# A Nanobody on an HPt Domain: Substitutions at the Interface

The target is an HPt domain-containing protein from the Bacteroidota/Chlorobiota group, and the binder is a nanobody; residues are numbered sequentially along each chain as shown.

Target sequence: MKTPYNYKFINTEYLYGVSENNDFLKKIFSLFKEQVQTLKKELPEFLNTKNYEDLAELIHKAKSSISIFGMTEQAESLKLLEKDIRNSLNPETYKDRIFDFISDCENAVSEIKILENTLS

Starting nanobody, the first parent: QVQLVESGGGLVQAGGSLRLSCAVSGRTLSDFNMGWFRQAPGKEREFVAGILWAFDYTYVADSAKGRFTISRDNAKNSVYLQMDSLKPEDTALYYCAAVPAGRIGGAGRPSGYDYWGQGTQVTVSS

Predicted structure:
Amino acid sequence: MKTPYNYKFINTEYLYGVSENNDFLKKIFSLFKEQVQTLKKELPEFLNTKNYEDLAELIHKAKSSISIFGMTEQAESLKLLEKDIRNSLNPETYKDRIFDFISDCENAVSEIKILENTLS
Amino acid sequence: QVQLVESGGGLVQAGGSLRLSCAVSGRTLSDFNMGWFRQAPGKEREFVAGILWAFDYTYVADSAKGRFTISRDNAKNSVYLQMDSLKPEDTALYYCAAVPAGRIGGAGRPSGYDYWGQGTQVTVSS
């Protein structure tokens, strides 16, 4: 079924190609929305306290989560960020990269809410 | 190169328990979403349980709900299937399967998984 909304952050064809079970998809959507709230709180906290081990671990988890939604450009950006953090490279760039990612996640959640309304 | 090795199968009486293990080598467990499948003689391979890395989310086939639990131990790079209240119809060859963590395993279909173990036999006698 074709949706009228032009999705810019999530890949709806990828999602439907992976699962046709709407209840499972809705559960995955719910888990992602909860994770974005955690990311918005904890990514800045770990950055500000220079807790780079926990920062890299959370970024690794987030990368896997957004990949499920077909957010391949953001996943590649997180891969590079995780590598820099684990190697103590380019720390002056982390803040902008993290907040850009958080913004993309918020936009993805907005699109997920639109997509949820089409599942029934 | 990624390898999955199952262990813990065997013969058990109905009502009994077994714990299956799947040791992952070549890559870290955090790179994968993991699943357990089984295949009884003359039947197609069917989904039993899965775990999504990113969400720590476990899900179990209806036939196994309340009886089987999937878990992981990152330090041992291993995934487990605890099977309780076993029935003769649980008799099968049990497989561990993996897919990169950015993918869901095709709604529990075998074709949605990239890596497979060779299986461990579970036989439940009445």

Every structure here, and every shift in binding, is computed; none has been measured.

## Tryptophan 53 to tyrosine

The tyrosine 53 mutant is predicted to engage the target more strongly than the starting design does. Position 53 lies in the binder's second hypervariable loop, CDR2. The parent's tryptophan only grazes the target's His60 and Ser64, whereas the tyrosine packs against both and against the target's Lys61. A plausible reason is that tyrosine, aromatic but with a polar hydroxyl, suits this mixed, largely polar patch better than the bulkier indole. Tyr53 is carried forward into the new parent.

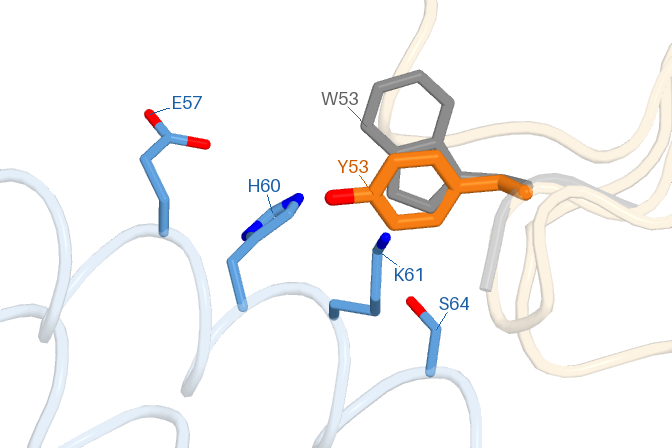
Tryptophan 53 (gray) replaced by tyrosine (orange), with the target's Glu57, His60, Lys61 and Ser64 in blue. Each close-up shows one of several predicted models, with close polar atoms joined by dashes; the text goes by what most predictions agree on, which may be fewer bonds.

## Tyrosine 59 to phenylalanine

If tyrosine 59 becomes phenylalanine, binding is likely to be comparable to the parent's. Tyr59, also in CDR2, packs on the target's Phe24. The phenylalanine shows no steady contact with the target, so the contacts alone would suggest a loss that the prediction does not show. The substitution removes only a hydroxyl and keeps the aromatic ring, which may be why so little changes. The parent stays as it was, with Tyr59.

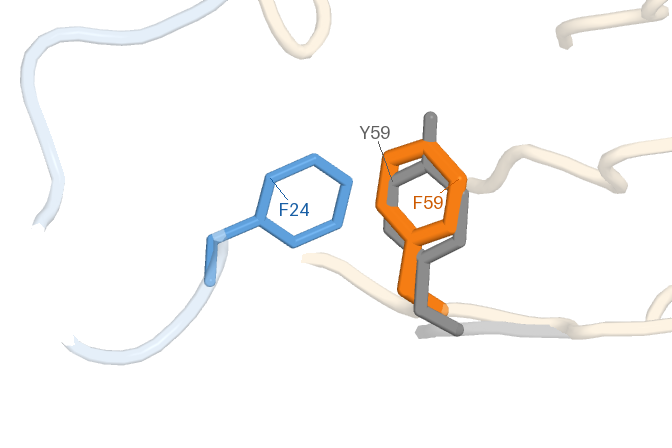
Tyrosine 59 replaced by phenylalanine, beside the target's Phe24.

## Tyrosine 53 to asparagine

Tyrosine 53 to asparagine pushes predicted binding downward. The parent's tyrosine packs on the target's His60, Lys61 and Ser64; the asparagine keeps only a light touch on Lys61. Asparagine is polar enough for the surroundings, but it is small and has no ring, so it probably cannot cover the same surface. The parent keeps Tyr53.

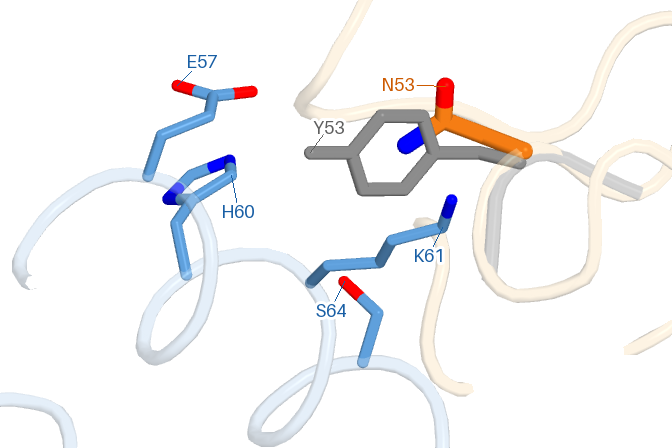
Tyrosine 53 replaced by asparagine, near the target's Glu57, His60, Lys61 and Ser64.

## Leucine 52 to methionine, phenylalanine 55 to valine, alanine 101 to tyrosine

For this triple mutant, with methionine 52, valine 55 and tyrosine 101, the computed call is that binding is down, and by a large margin. In the parent, Phe55 of CDR2 packs on the target's Ile28, Leu31, Phe32, Gln35 and Ser65. Leu52, in the same loop, lightly touches Phe24 and Ile28, and Ala101 of CDR3 lightly touches Ser64 and Ile68. None of the three replacements is placed reliably by the model. Valine offers far less surface than phenylalanine, which may contribute, but the substitutions came together and the blame cannot be divided. All three are dropped.

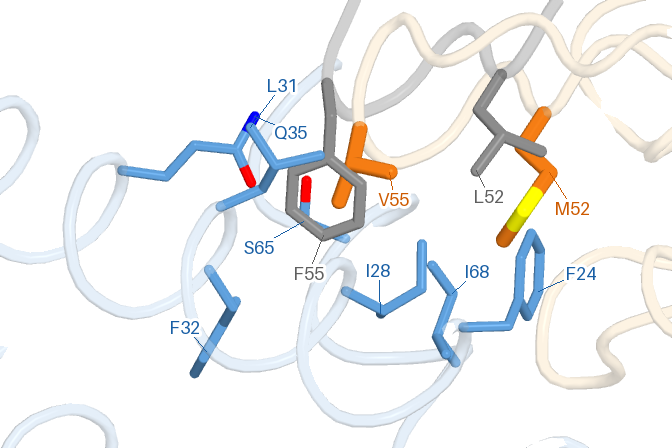
Phenylalanine 55 to valine and leucine 52 to methionine, with the target's Phe24, Ile28, Leu31, Phe32, Gln35, Ser65 and Ile68.

## Tyrosine 53 to histidine

With histidine at position 53, binding to the target is presumably reduced. The histidine still reaches the target's His60, Lys61 and Ser64, but only lightly, where the parent's tyrosine packs firmly. Nearby, the binder's Phe55 exchanges contact with the target's Ile28 for contact with Ile68. Histidine has a ring, but a smaller one than tyrosine's, so a ring alone does not seem to be enough here. Tyr53 remains in the parent.

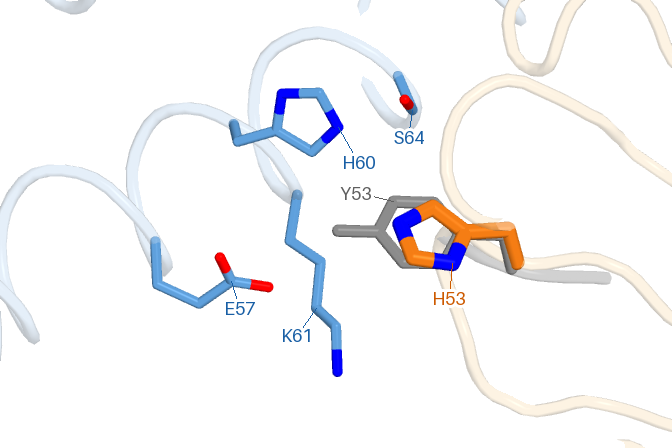
Tyrosine 53 replaced by histidine, near the target's Glu57, His60, Lys61 and Ser64.

## Glycine 108 to histidine

The histidine 108 mutant should bind the target more tightly than the parent, on the computed evidence. Glycine 108, in CDR3, has no side chain and makes no steady contact; the histidine packs on the target's Phe24. The binder's Ile104 gives up its own contact with Phe24, while Phe55 gains one with Ile68. The likely benefit is an aromatic surface set against an aromatic residue. His108 joins Tyr53 in the new parent.

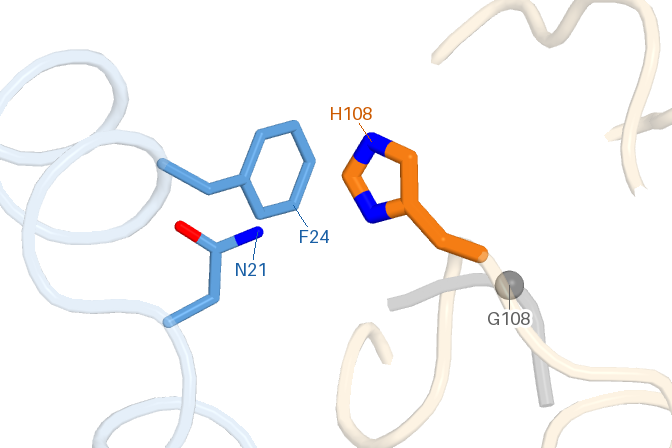
Glycine 108 replaced by histidine, with the target's Asn21 and Phe24.

## Glycine 105 to lysine

The lysine 105 mutant is predicted to engage the target about as strongly as the parent does. Glycine 105, in CDR3, only brushes the target's Val18, while the lysine packs on both Gly17 and Val18. The added contact brings no predicted gain, perhaps because neither of these residues offers a charge for lysine to pair with. Glycine stays in the parent for now.

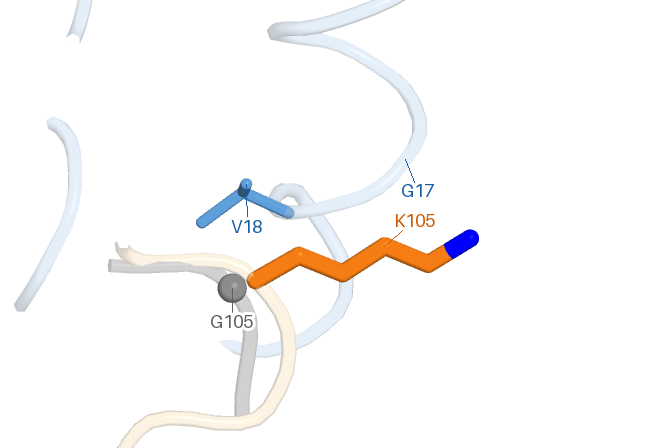
Glycine 105 replaced by lysine, beside the target's Gly17 and Val18.

## Aspartate 31 to asparagine, aspartate 56 to glutamate, glycine 102 to asparagine

If asparagine 31, glutamate 56 and asparagine 102 are introduced together, binding is likely to be poorer. In the parent, Asp31 of CDR1 hydrogen-bonds to the target's His60, Asp56 of CDR2 forms a salt bridge with Lys61, and the backbone of Gly102 in CDR3 hydrogen-bonds to Tyr14. All three contacts disappear, as do the hydrogen bonds from the binder's Ser30 to His60. Glutamate keeps the negative charge but is longer than aspartate, and it finds no steady partner. Lost polar pairing probably matters, though the share of each substitution is unknown. The parent is unchanged.

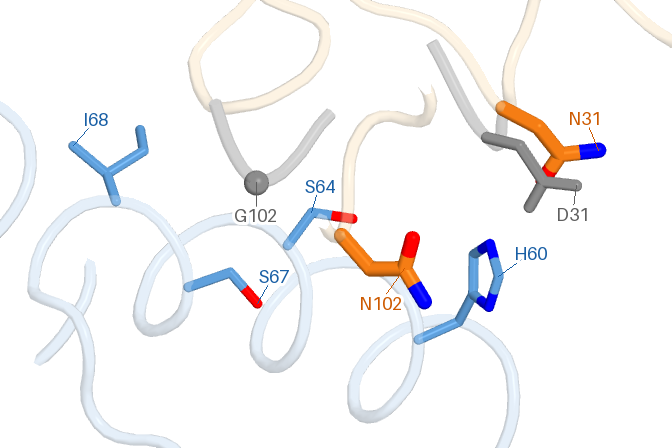
Glycine 102 to asparagine and aspartate 31 to asparagine, with the target's His60, Ser64, Ser67 and Ile68.

## Leucine 52 to phenylalanine, alanine 54 to glutamine, tyrosine 57 to glutamate

Phenylalanine 52, glutamine 54 and glutamate 57, made together, push predicted binding sharply downward. All three positions are in CDR2. Phe52 gains packing on the target's Phe24, and Gln54 keeps the backbone hydrogen bond to Gln35 while adding contact with Ile68. Glu57, however, loses the tyrosine's packing on Lys27 and keeps only Leu31. Putting a charged side chain against leucine in place of an aromatic one is a likely cost, but the trial does not isolate it. None of the three is kept.

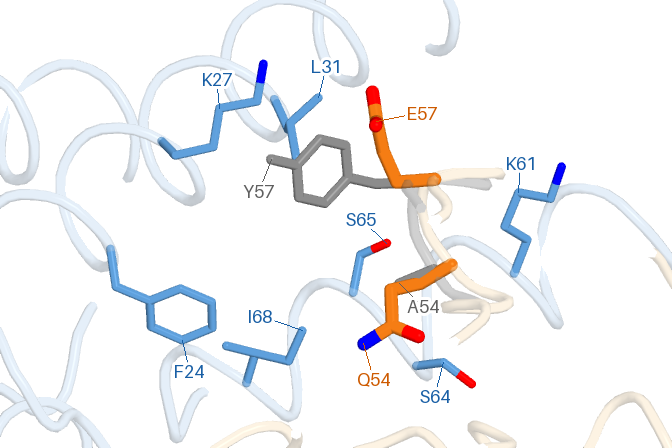
Alanine 54 to glutamine and tyrosine 57 to glutamate, with the target's Phe24, Lys27, Leu31, Lys61, Ser64, Ser65 and Ile68.

## Threonine 28 to serine

For threonine 28 to serine, the computed call is that binding is flat. Position 28, in CDR1, has no steady contact with the target before or after. Some CDR3 contacts shift, with Ile104 losing Val18 and Ile28 of the target and Arg109 gaining Glu20, but the prediction barely registers them. The substitution is small, a single methyl group, and lies away from the interface. Threonine stays in the parent.

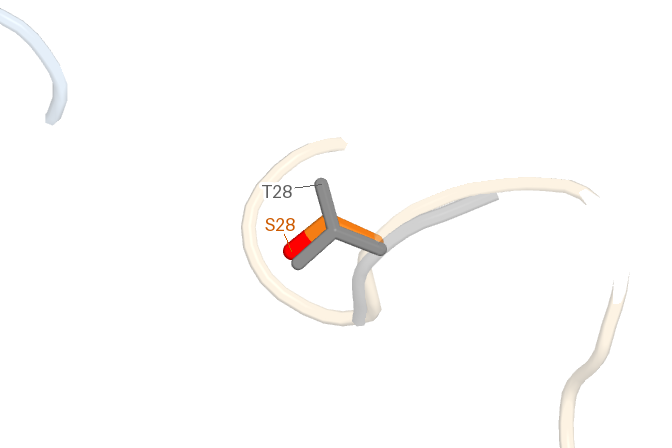
Threonine 28 replaced by serine, with no target residue close enough to be drawn.

## Alanine 101 to arginine

With arginine at position 101, binding to the target is presumably much reduced. Alanine 101, in CDR3, lightly touches the target's Ser64 and Ile68; the arginine, for all its length, only grazes Ile68. Hydrogen bonds from the binder's Ser30 and Asp31 to His60 vanish, although Leu52 gains packing on Phe24 and Ile28. A long, charged side chain is probably too much for a place that alanine fills with a methyl group. Ala101 stays.

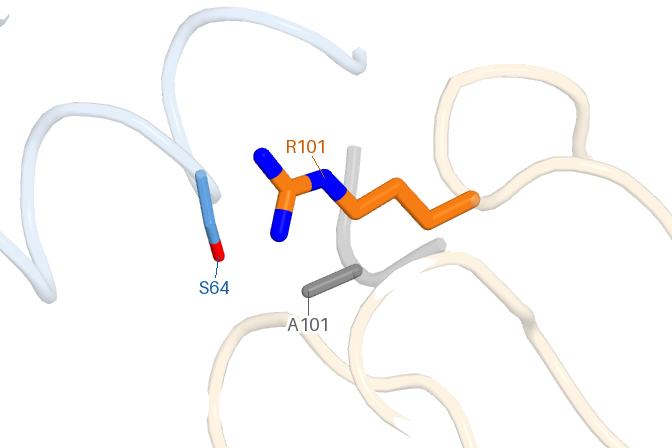
Alanine 101 replaced by arginine, beside the target's Ser64.

## Alanine 101 to proline

The proline 101 mutant should bind the target far less tightly than the parent, according to the prediction. Yet proline packs on the target's Ser64, which alanine merely touches, so local contact does not explain the result. Elsewhere, Ile104 of the binder loses Val18 and Ile28. Proline is bulkier than alanine and stiffens the backbone, and either property could disturb CDR3. The parent again keeps Ala101.

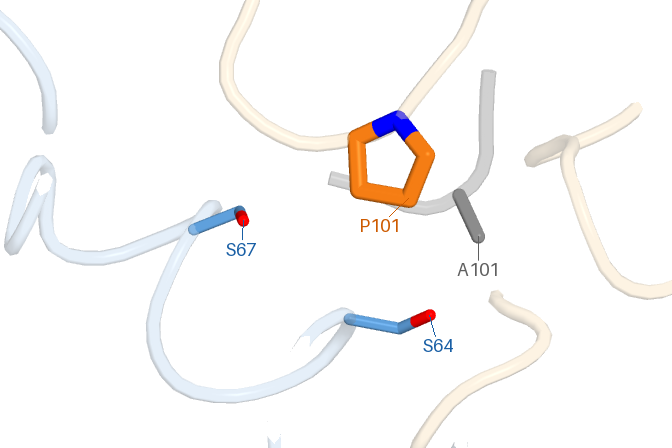
Alanine 101 replaced by proline, with the target's Ser64 and Ser67.

## Tyrosine 59 to methionine

The methionine 59 mutant is predicted to engage the target less strongly than the parent does. Tyr59 packs on the target's Phe24, but the methionine only skims it, and Ala107 of CDR3 loses its contact with the same residue. Phenylalanine was tolerated at this position without a steady contact, so lost contact is not the whole story; the missing aromatic ring is the more consistent explanation. Tyr59 is retained.

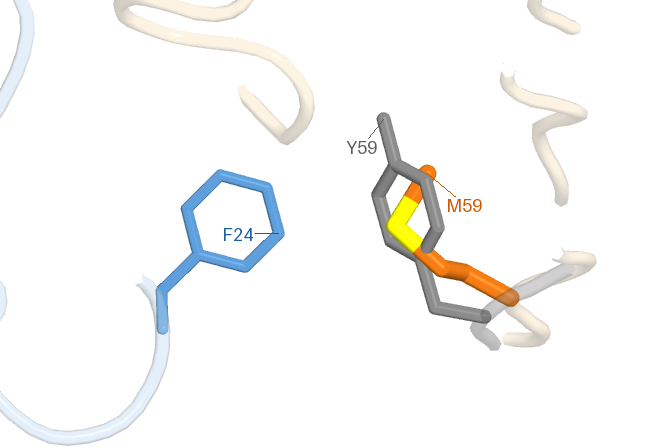
Tyrosine 59 replaced by methionine, beside the target's Phe24.

## Glycine 102 to lysine

If glycine 102 becomes lysine, binding is likely to be poorer. The lysine packs on the target's Ser67, but the backbone hydrogen bond from position 102 to Tyr14 is lost, along with bonds from the binder's Ser30 and Asp31 to His60. A long, charged side chain in place of none may displace its surroundings. Gly102 remains in the parent.

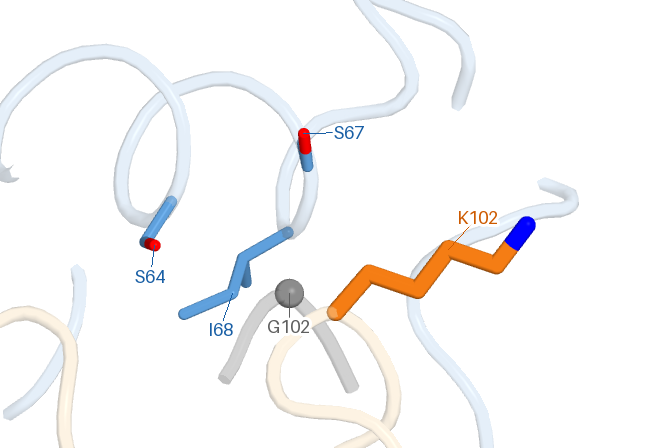
Glycine 102 replaced by lysine, with the target's Ser64, Ser67 and Ile68.

## Leucine 52 to isoleucine, glycine 105 to lysine, alanine 107 to valine

Isoleucine 52, lysine 105 and valine 107, taken together, push predicted binding upward. Ile52 packs on the target's Phe24, which leucine only touches; Lys105 packs on Gly17; and Val107 keeps alanine's contact with Phe24 using a larger side chain. More hydrophobic surface around Phe24 is a reasonable explanation. Lysine 105 alone made no difference in the earlier parent, but the three are not separated here. The backbone bond from Gly102 to Tyr14 is lost even so, which suggests that it is not essential. All three substitutions enter the new parent.

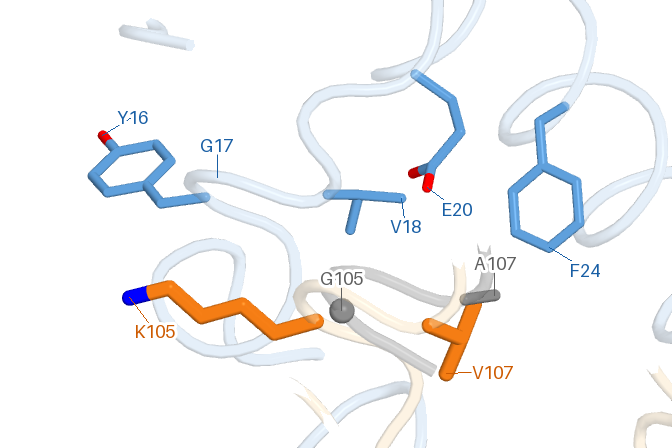
Glycine 105 to lysine and alanine 107 to valine, with the target's Tyr16, Gly17, Val18, Glu20 and Phe24.

## Threonine 28 to serine, in the new parent

For serine 28 in this new setting, the computed call is again that binding is flat. Neither threonine nor serine makes steady contact with the target, and no other contact changes. A position this remote from the target has little direct means of influencing binding. Threonine is kept.

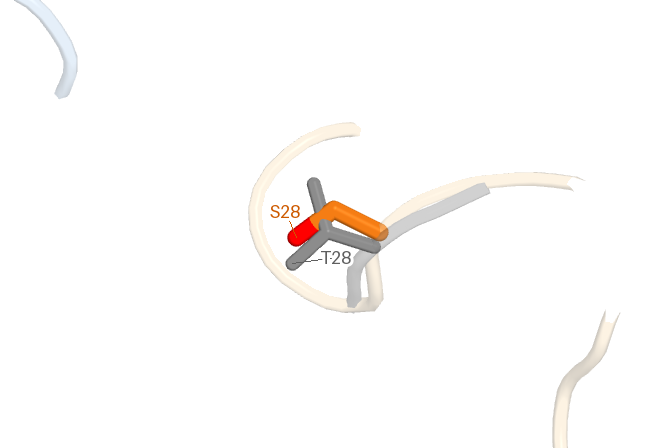
Threonine 28 replaced by serine in the later parent, with no target residue close enough to be drawn.

## Arginine 109 to leucine

With leucine at position 109, binding to the target is presumably maintained. Neither arginine nor leucine at this CDR3 position holds a steady contact. The model does lose Asp31's hydrogen bond to His60 and Lys105's packing on Gly17, yet the prediction hardly moves, and the contacts do not say why. Arg109 stays in the parent.

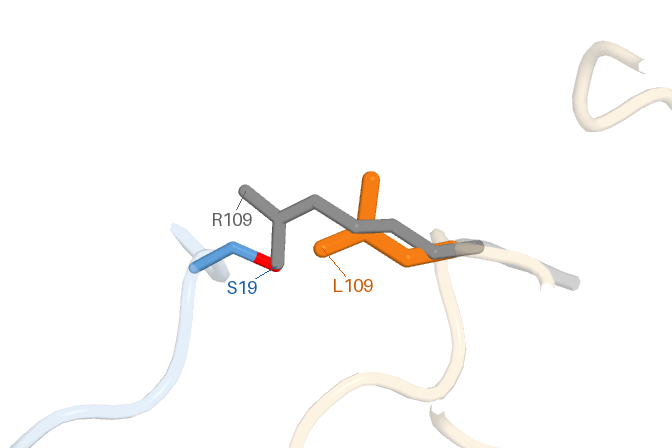
Arginine 109 replaced by leucine, near the target's Ser19.

## Phenylalanine 55 to aspartate

The aspartate 55 mutant should bind the target far less tightly than the parent, by prediction. Phe55 packs on the target's Ile28, Leu31, Phe32, Gln35 and Ser65, and the model cannot place the aspartate with any confidence. A small, negatively charged side chain is a poor substitute for an aromatic ring on a mostly hydrophobic patch. Phe55 stays, and the parent stands.

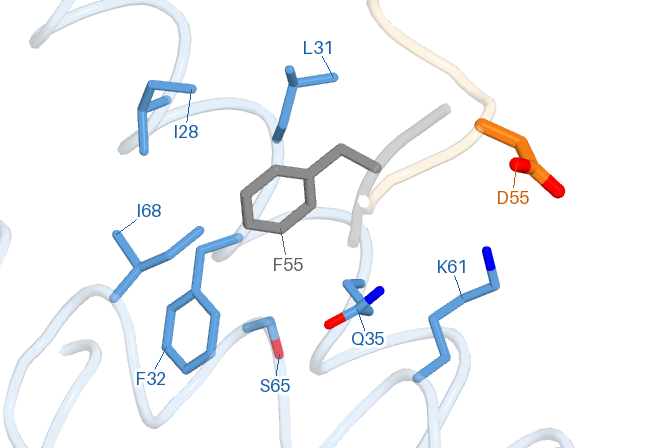
Phenylalanine 55 replaced by aspartate, laid onto the parent's pose, with the target's Ile28, Leu31, Phe32, Gln35, Lys61, Ser65 and Ile68.

## The best design

The best design carries tyrosine 53, histidine 108, isoleucine 52, lysine 105 and valine 107. It is predicted to bind far better than the starting nanobody, and its modelled interface is confident.

Final nanobody: QVQLVESGGGLVQAGGSLRLSCAVSGRTLSDFNMGWFRQAPGKEREFVAGIIYAFDYTYVADSAKGRFTISRDNAKNSVYLQMDSLKPEDTALYYCAAVPAGRIKGVHRPSGYDYWGQGTQVTVSS

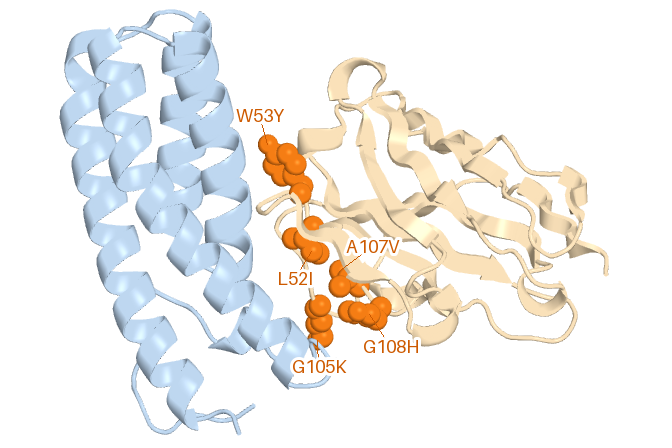
The whole final complex, target in pale blue and binder in pale orange, with the side chains that differ from the start as orange spheres.

## What this target wants from a binder

The predictions favor a binder that sets aromatic and hydrophobic side chains against the target's helices and keeps polar partners at the edge. Phe55 is the clearest anchor: it covers Ile28, Leu31 and Phe32, and aspartate there is very costly. Valine also appears in a much weaker mutant, though not alone. Position 53 favors tyrosine over tryptophan, histidine and asparagine, beside His60, Lys61 and Ser64.

Around the target's Phe24, the predictions favor an aromatic residue at 59, where phenylalanine serves as well as tyrosine but methionine does not, and histidine rather than glycine at 108. Isoleucine 52 and valine 107 probably help there too, but they were tested only together and with lysine 105, which was neutral alone.

In CDR3, position 101 is best left as alanine: arginine and proline each cost a great deal. Glycine is favored at 102, where lysine is worse. The polar contacts of Asp31 with His60 and of Asp56 with Lys61 look worth keeping, as does Tyr57, but changes at 31, 56 and 57 were tried only in combination. Positions 28 and 109 offer little to gain from the substitutions tried. What to avoid, above all, is charge on the hydrophobic patch and bulk where CDR3 needs a small residue.